# Redesigning a nanobody against ArtM, change by change

The target was the arginine transport ATP-binding protein ArtM from Promicromonosporaceae.

Target sequence, possibly a single domain: MNALVEVTAASRTHGTVQVLAPTSLCLGAGQGAAVVGANGAGKSTLLRLVAGTDTPTAGTVTVLGLAAVDARLRRRTQVSRLLGAAPTYPDLTVAEHLRLVEVAWGGHHPGPGVDEALAGAHLERVRDQYPGELSSGESQLFALALTLYRPAALVLLDEPEQRLDAVWRDVARRLVLAALDRGRTVLAATHDPGLRDALADRGPVVELAAPAR

Starting nanobody, numbered sequentially along the chain: QVQLQESGGGLVMTGGSLRLSCAVSGRTSEAFAMAWFRQAPGKEREFVSGMELLVGYKYSADSVKDRFTISRDKTKNTVYLQMNSLKPEDTAVYYCAADVVFEFGEIPDEDDYDYWGQGTQVTVSS

Predicted complex (target, then binder):
Amino acid sequence: MNALVEVTAASRTHGTVQVLAPTSLCLGAGQGAAVVGANGAGKSTLLRLVAGTDTPTAGTVTVLGLAAVDARLRRRTQVSRLLGAAPTYPDLTVAEHLRLVEVAWGGHHPGPGVDEALAGAHLERVRDQYPGELSSGESQLFALALTLYRPAALVLLDEPEQRLDAVWRDVARRLVLAALDRGRTVLAATHDPGLRDALADRGPVVELAAPAR
Amino acid sequence: QVQLQESGGGLVMTGGSLRLSCAVSGRTSEAFAMAWFRQAPGKEREFVSGMELLVGYKYSADSVKDRFTISRDKTKNTVYLQMNSLKPEDTAVYYCAADVVFEFGEIPDEDDYDYWGQGTQVTVSS
Repeated sequence: MNALVEVTAASRTHGTVQVLAPTSLCLGAGQGAAVVGANGAGKSTLLRLVAGTDTPTAGTVTVLGLAAVDARLRRRTQVSRLLGAAPTYPDLTVAEHLRLVEVAWGGHHPGPGVDEALAGAHLERVRDQYPGELSSGESQLFALALTLYRPAALVLLDEPEQRLDAVWRDVARRLVLAALDRGRTVLAATHDPGLRDALADRGPVVELAAPAR
Repeated sequence: QVQLQESGGGLVMTGGSLRLSCAVSGRTSEAFAMAWFRQAPGKEREFVSGMELLVGYKYSADSVKDRFTISRDKTKNTVYLQMNSLKPEDTAVYYCAADVVFEFGEIPDEDDYDYWGQGTQVTVSS
């Protein structure tokens, strides 16, 4: 078994309000999985449990061979995540953010290079702009591209298609598929049928039930 | 491994100043962030001020941001916390900490810091 993520009957309750019904999934190395369901079904909660930033009320979550909270601490270089607004440096351009990732990897970033990554994300025209100068769609695509540029084996994405029109959603789907083609493992919460269908060819689709009230 | 040693704590009157030092030794090329935390008696440890070491961005808790300044002397491999206008509420053990994993723009969670000093006591009297 080469599972990178193993969720076993994991649920989450805040006080008396269940926010995630018991959910199971198994995601092997190199697979992609889509998490789908209505708003409020617990998609973001499941991703936070896998990221180790929240703890299940019942059940277990194992990531990279450890309980998820331990993996968050001991496997940080192996996980990249977009689980909200991407933090950025306001005084660095779009291109400079990607170059900083290369520097942090000691100049041995496995690729693609900065120019190729920007081209794949359709961000060439804004390469010299700062994050505060981007449109909301450009900001979201930049956040996704930056998350994927960190060369971690496991990638966690919470609605990477949000705020994107149809053309940009296609770009986002292709970026995720390219990561999978490079052997990375992706768990994505999504409302986009195109991304769901693309991931369904690469691993499980997890449909969350509405949680009990 | 990275080793951290704090110094510069002590007793000071309200309104006074102290400068804390954190000497960094061992494998010095591995830290991407340094921070100061503090723990008052009976309270949880809290973030005070931190610095990302590749670009030099600095972050401070709102309660101290106009009074405390973090800085680094790369030639001495030392990180400082200049504490001005001290108040009795600043009384705590102050710890320096190092994070060896790069992440953009975030104040790392307390649990993300891999290396910690032993702490230095700061006491601010009325």

All structures, and all verdicts on whether a change strengthened, weakened or maintained binding, were computed rather than measured.

## 1. Y57F/V101A/D109P

In the binder's CDR2, Y57 lay against target Y89 and hydrogen-bonded to target D91. In CDR3, V101 rested on target R76 and T77, and D109 formed a salt bridge with target R72.

The variant was predicted to bind far worse and could not be placed reliably. Losing both the tyrosine hydroxyl and an acidic group may have been costly, but no single change could be blamed.

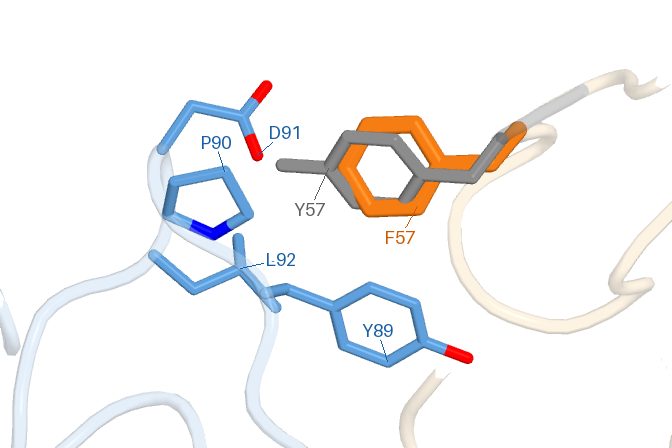
Binder Y57F beside target Y89 and D91, with the old side chain gray, the new one orange and target residues blue. Each close-up shows one of several predicted models, with close polar atoms joined by dashes; the discussion ignores those that don't recur across predictions.

## 2. G105V

Binder G105, in CDR3, only grazed target P87 and Y89. The modelled interface deteriorated, leaving the pose uncertain. Such faint contacts did not explain the loss; the loop may have needed glycine's small size or backbone freedom.

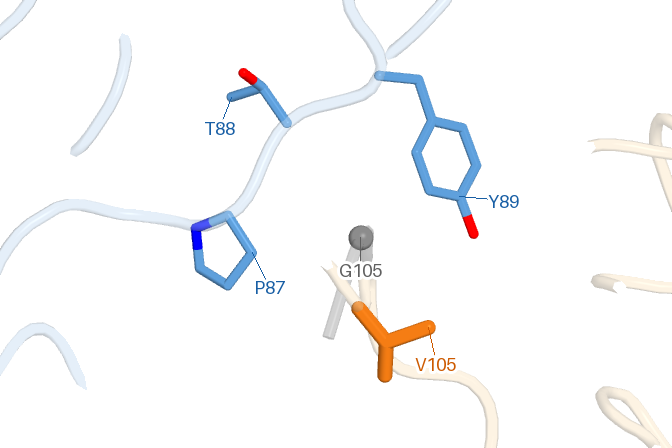
Binder G105V near target P87, T88 and Y89.

## 3. Y57K/E103I/F104Y

Binder Y57 contacted target Y89 and D91, while E103 paired with target R76 and R81. Binder F104 sat in a largely hydrophobic patch of target P87, Y89, H97, L100, V101 and L146.

Predicted binding was much worse, and no dependable pose emerged. Removing a charge beside two arginines and pushing a hydroxyl into that patch were both plausible causes.

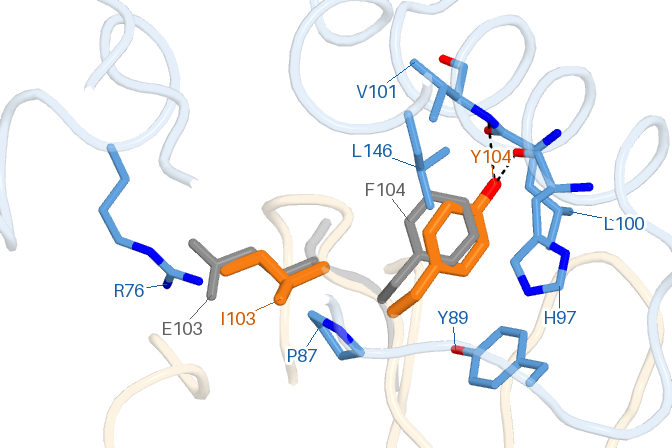
Binder F104Y and E103I with target residues including R76, Y89, H97 and L146.

## 4. F32K

Binder F32, in CDR1, leaned on target A104. With lysine there, the modelled interface improved, and this variant became the running best.

K32 only brushed target A104, which binder L54 now contacted. Binder V55 lost its contact with target Y89, and E103 its salt bridge to target R81. The contacts offered no clear explanation, though lysine may have suited a partly exposed position better than an aromatic ring.

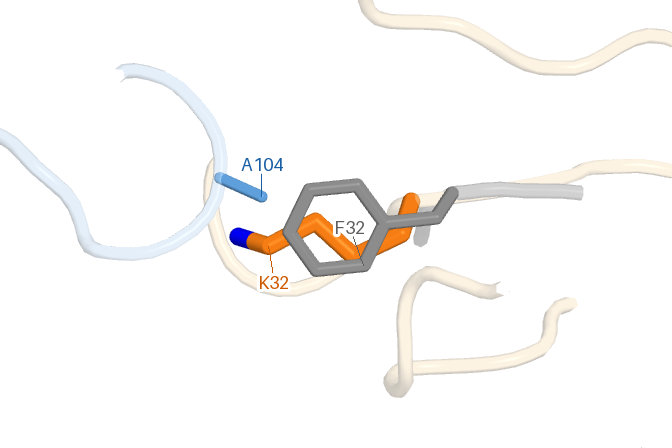
Binder F32K next to target A104.

## 5. Y57E/D99E/D111Y

In the running best, Y57 lay against target Y89 and P90, D99 formed a salt bridge with target R76, and D111 skimmed target L73.

The modelled interface deteriorated sharply, with no trustworthy placement. Glutamate at 57 may have been repelled by target D91, and the longer acid at 99 may have fitted its arginine poorly.

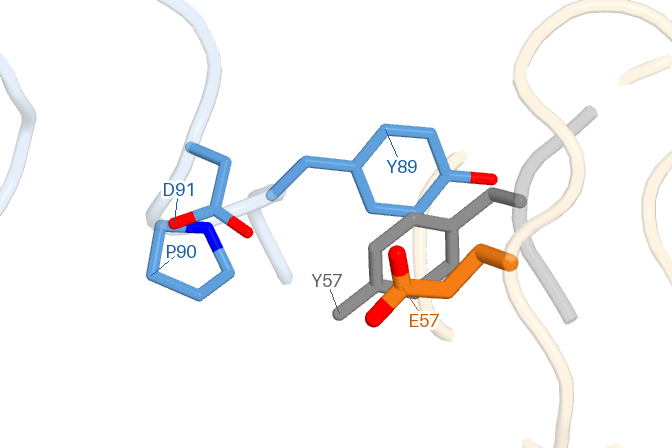
Binder Y57E beside target Y89, P90 and D91.

## 6. K32Y/Y59V/F102T

Binder K32 lightly touched target A104, Y59 hydrogen-bonded to target Y89, and F102 covered target L100 and A104.

This combination was predicted to bind far worse, and its contacts could not be assigned. Valine could not replace the tyrosine's hydrogen bond, and threonine was perhaps too small and polar for the nonpolar helix surface.

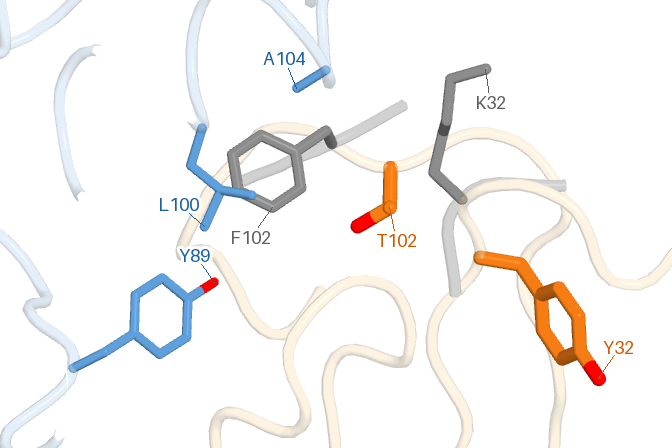
Binder F102T and K32Y with target Y89, L100 and A104.

## 7. L54I/F104I/G105D

Binder L54 rested on target L100 and A104, F104 filled the hydrophobic patch, and G105 grazed target P87 and Y89. The variant was predicted to bind worse.

I54 added target V103, while D105 remained marginal. I104 met target P87, T88, Y89 and L100 but missed target H97, V101 and L146. This shifted seating, or the loss of glycine as in variant 2, may have been responsible.

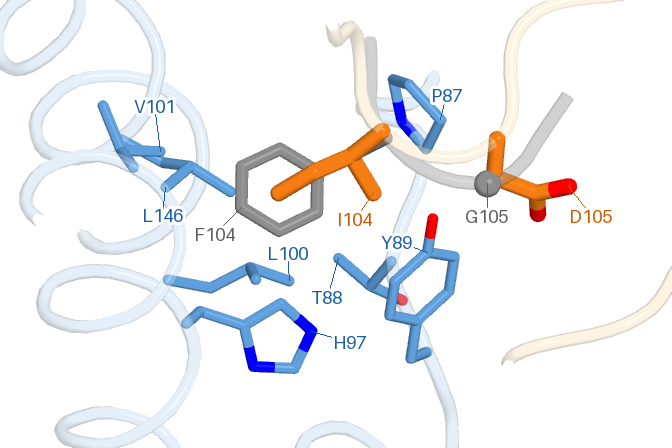
Binder F104I and G105D among target residues including P87, Y89, H97 and L100.

## 8. Y57R/F104I/D111E

Binder Y57 contacted target Y89 and P90, F104 occupied the hydrophobic patch, and D111 scarcely reached target L73. The modelled interface improved, and all three changes joined F32K in the running best.

R57 lay on target Y89, E111 on target L73, and I104 on target Y89, H97 and L146. Binder E52 gained a hydrogen bond to target Y89, V55 touched that ring again, and E103 recovered its salt bridge to target R81. Isoleucine was therefore acceptable at 104 in this setting, and arginine may have suited the nearby acidic target D91, though individual contributions were unresolved.

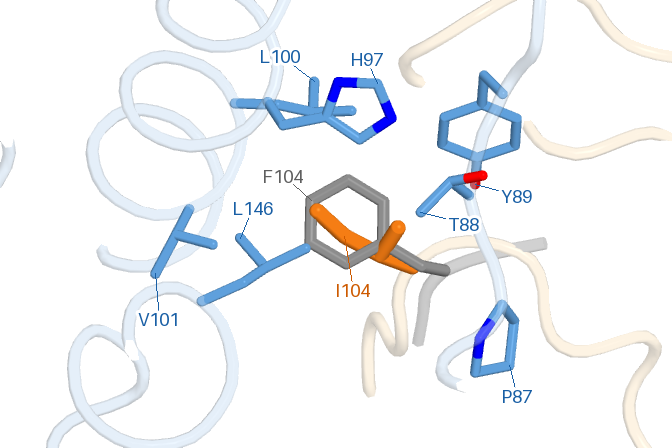
Binder F104I among target residues including Y89, H97, L100 and L146.

## 9. F102L/E106K/D114Q

Binder F102 covered target L100 and A104, E106 lay against target P87, and D114 had no lasting contact. Predicted to bind better, this variant became the running best.

L102 and K106 kept their predecessors' partners, and Q114 reached target L73. Binder D99 and E103 settled against target R76, and D112 added a salt bridge to target R81, although E52 and V55 drew back from target Y89. A closer fit around the arginines may have outweighed those losses.

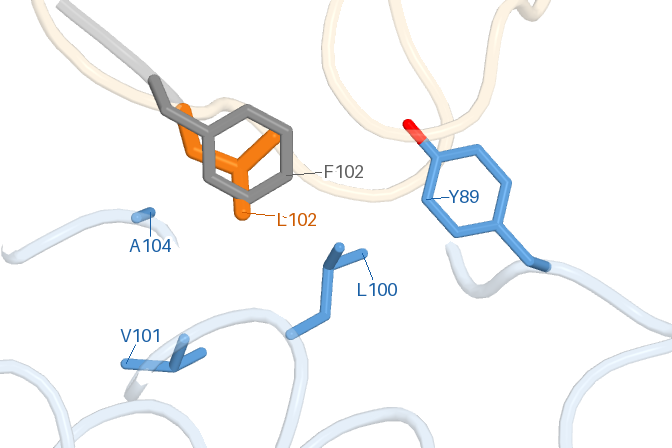
Binder F102L beside target Y89, L100, V101 and A104.

## 10. D112S

Binder D112 formed salt bridges with target R72, R76 and R81. With this change alone, the modelled interface deteriorated greatly.

S112 made only a backbone hydrogen bond to target R76. Among other shifts, binder K106 and Q114 lost their contacts, while E52 regained target Y89. The likeliest reason for the decline was that neutral serine could not balance three clustered positive charges.

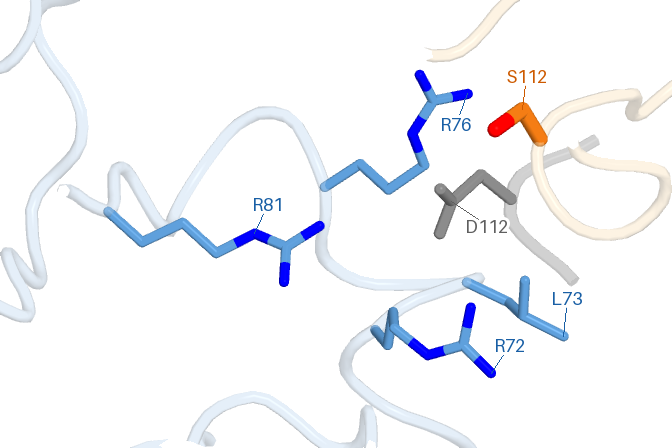
Binder D112S with target R72, L73, R76 and R81.

## 11. E52M/V55Y/D109I

Binder E52 just brushed target Y89, V55 touched target L100, and D109 paired with target R72.

The variant was predicted to bind much worse and lacked a reliable pose. As in variant 1, the acid at 109 was gone, but crowding by the bulky tyrosine was another possible cause.

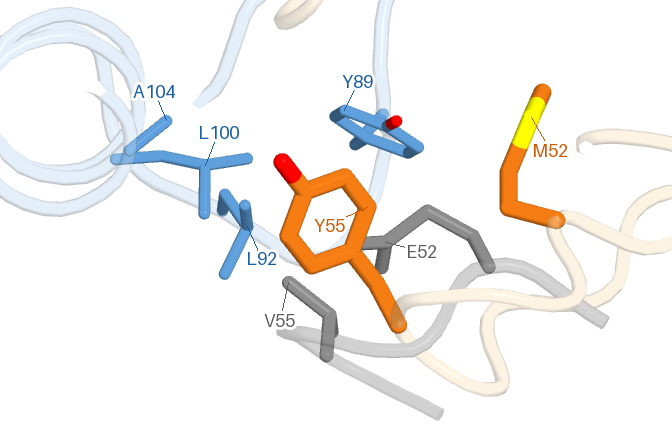
Binder V55Y and E52M near target Y89, L92, L100 and A104.

## 12. G56S/D109E/E110I

Binder G56 and E110 made no consistent contacts, whereas D109 formed its salt bridge with target R72. The modelled interface deteriorated severely.

E109 kept that bridge, and S56 and I110 stayed off the target. The bridges from binder E111 to target R72 and from D112 to target R81 disappeared, although E103 picked up the latter arginine. A disturbed charge network was possible, but the contacts did not fully explain so large a decline.

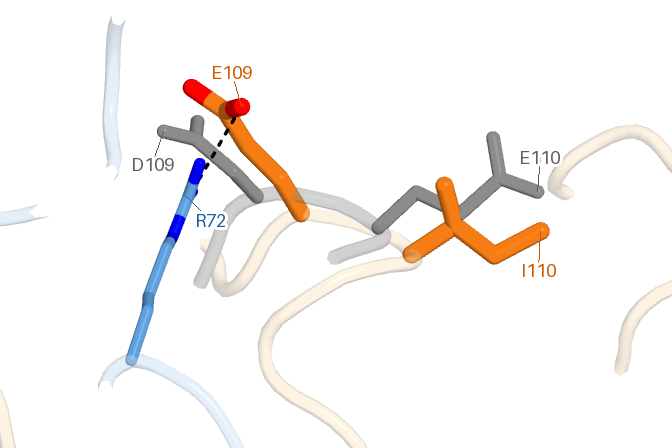
Binder D109E and E110I with target R72.

## 13. E52W/D99Y/V101Y

Binder E52 skimmed target Y89, D99 paired with target R76, and binder V101 nestled against target R76 and T77.

Predicted binding was far worse, with no credible pose. The three aromatic side chains may have been too bulky, and tyrosine at 99 also removed a charge partner for the arginine.

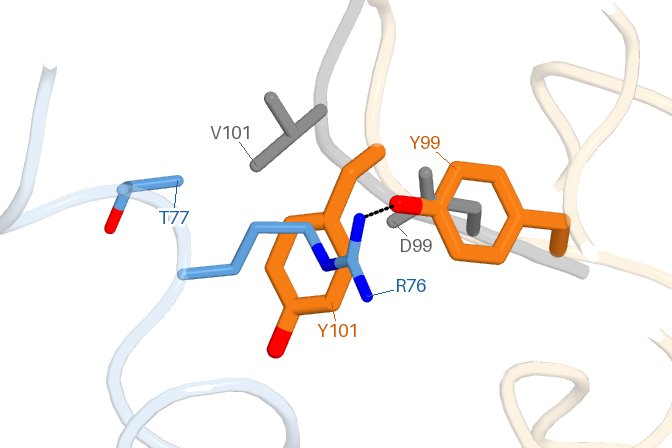
Binder V101Y and D99Y beside target R76 and T77.

## 14. L54V/I104T/D112E

Binder L54 touched target L100 and A104, I104 contacted target T88, Y89, H97 and L146, and D112 bridged the three target arginines. The modelled interface deteriorated steeply.

V54 lost target A104. T104 hydrogen-bonded to the backbone of target P87 but gave up target T88 and L146. E112 retained all three bridges, while binder E111 lost its own to target R72. Reduced hydrophobic contact was a plausible cause, though the longer acid could have contributed.

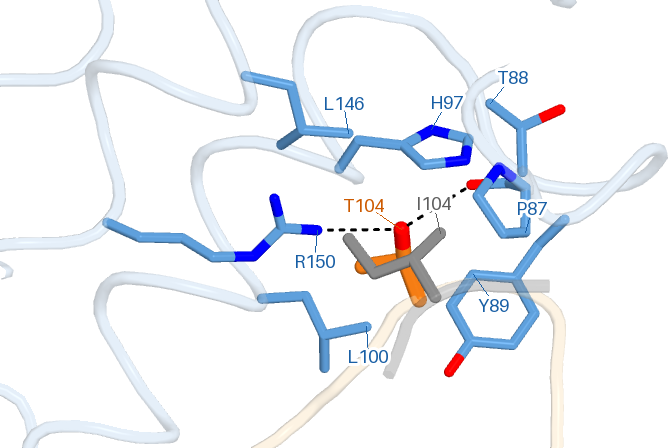
Binder I104T among target residues including P87, Y89, H97 and L146.

## 15. I104Y/P108Y/Q114Y

Binder I104 sat in the hydrophobic patch, P108 grazed target R76, and Q114 rested on target L73.

The variant was predicted to bind far worse, and its placement was uncertain. Tyrosine at 104 had also featured in variant 3, suggesting a poor fit, although it was never tested alone. Replacing proline may also have loosened CDR3.

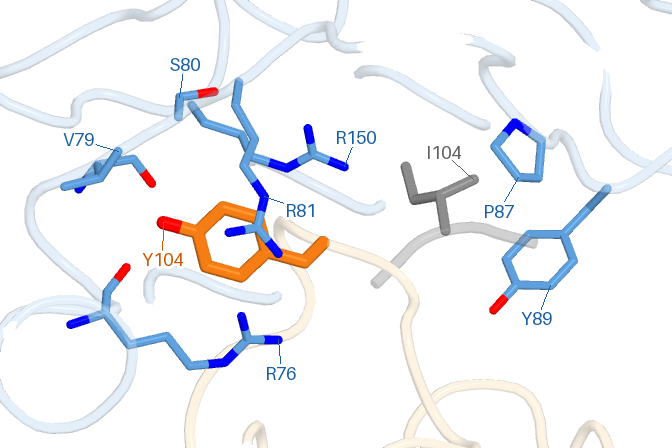
Binder I104Y, laid onto the earlier design's pose, with target residues including R81, P87, Y89 and R150.

## 16. V101R

Binder V101 lay against target R76 and T77. Arginine there made predicted binding much worse and left no convincing pose. A long, positive side chain probably met both crowding and repulsion beside target R76.

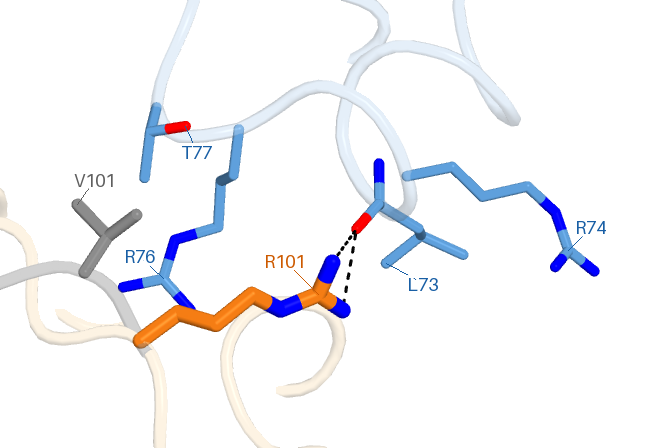
Binder V101R near target L73, R74, R76 and T77.

## The resulting design and what the target wants

The overall best was variant 9, carrying F32K/Y57R/F102L/F104I/E106K/D111E/D114Q. It was predicted to bind far better than the starting nanobody, with a confidently modelled interface.

Final sequence: QVQLQESGGGLVMTGGSLRLSCAVSGRTSEAKAMAWFRQAPGKEREFVSGMELLVGRKYSADSVKDRFTISRDKTKNTVYLQMNSLKPEDTAVYYCAADVVLEIGKIPDEEDYQYWGQGTQVTVSS

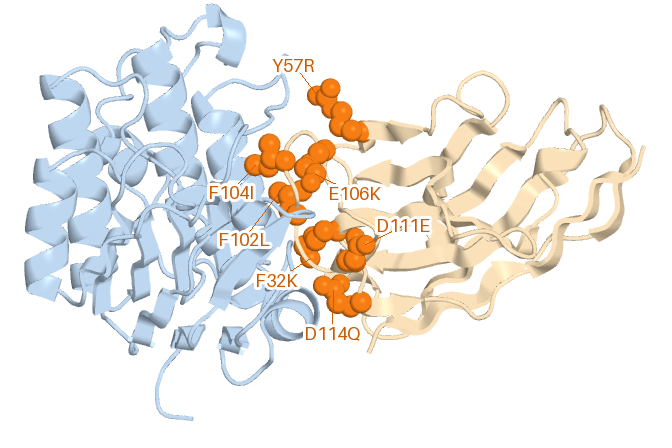
The final complex, with the target pale blue, the binder pale orange and side chains that differ from the start as orange spheres.

The predictions favored an acidic CDR3 facing target R72, R76 and R81. Binder D112 had the clearest support, with D99, E103, D109 and E111 completing the network. Beside it, position 101 suited compact, nonpolar valine.

They also favored medium-sized hydrophobic side chains: binder L54 and L102 on target L100 and A104, V55 on target L100, and I104 against target Y89, H97 and L146. Lysine was preferred to phenylalanine at binder position 32, and binder R57 ended up lying on target Y89 and forming a salt bridge with target D91.

Single changes argued against removing the charge at binder position 112, placing arginine at 101 or replacing G105 with valine. Less certainly, because those changes came in combinations, the predictions disfavored hydroxyl-bearing residues at 102 or 104, losing the other bridging acids, and adding bulky aromatics around the interface.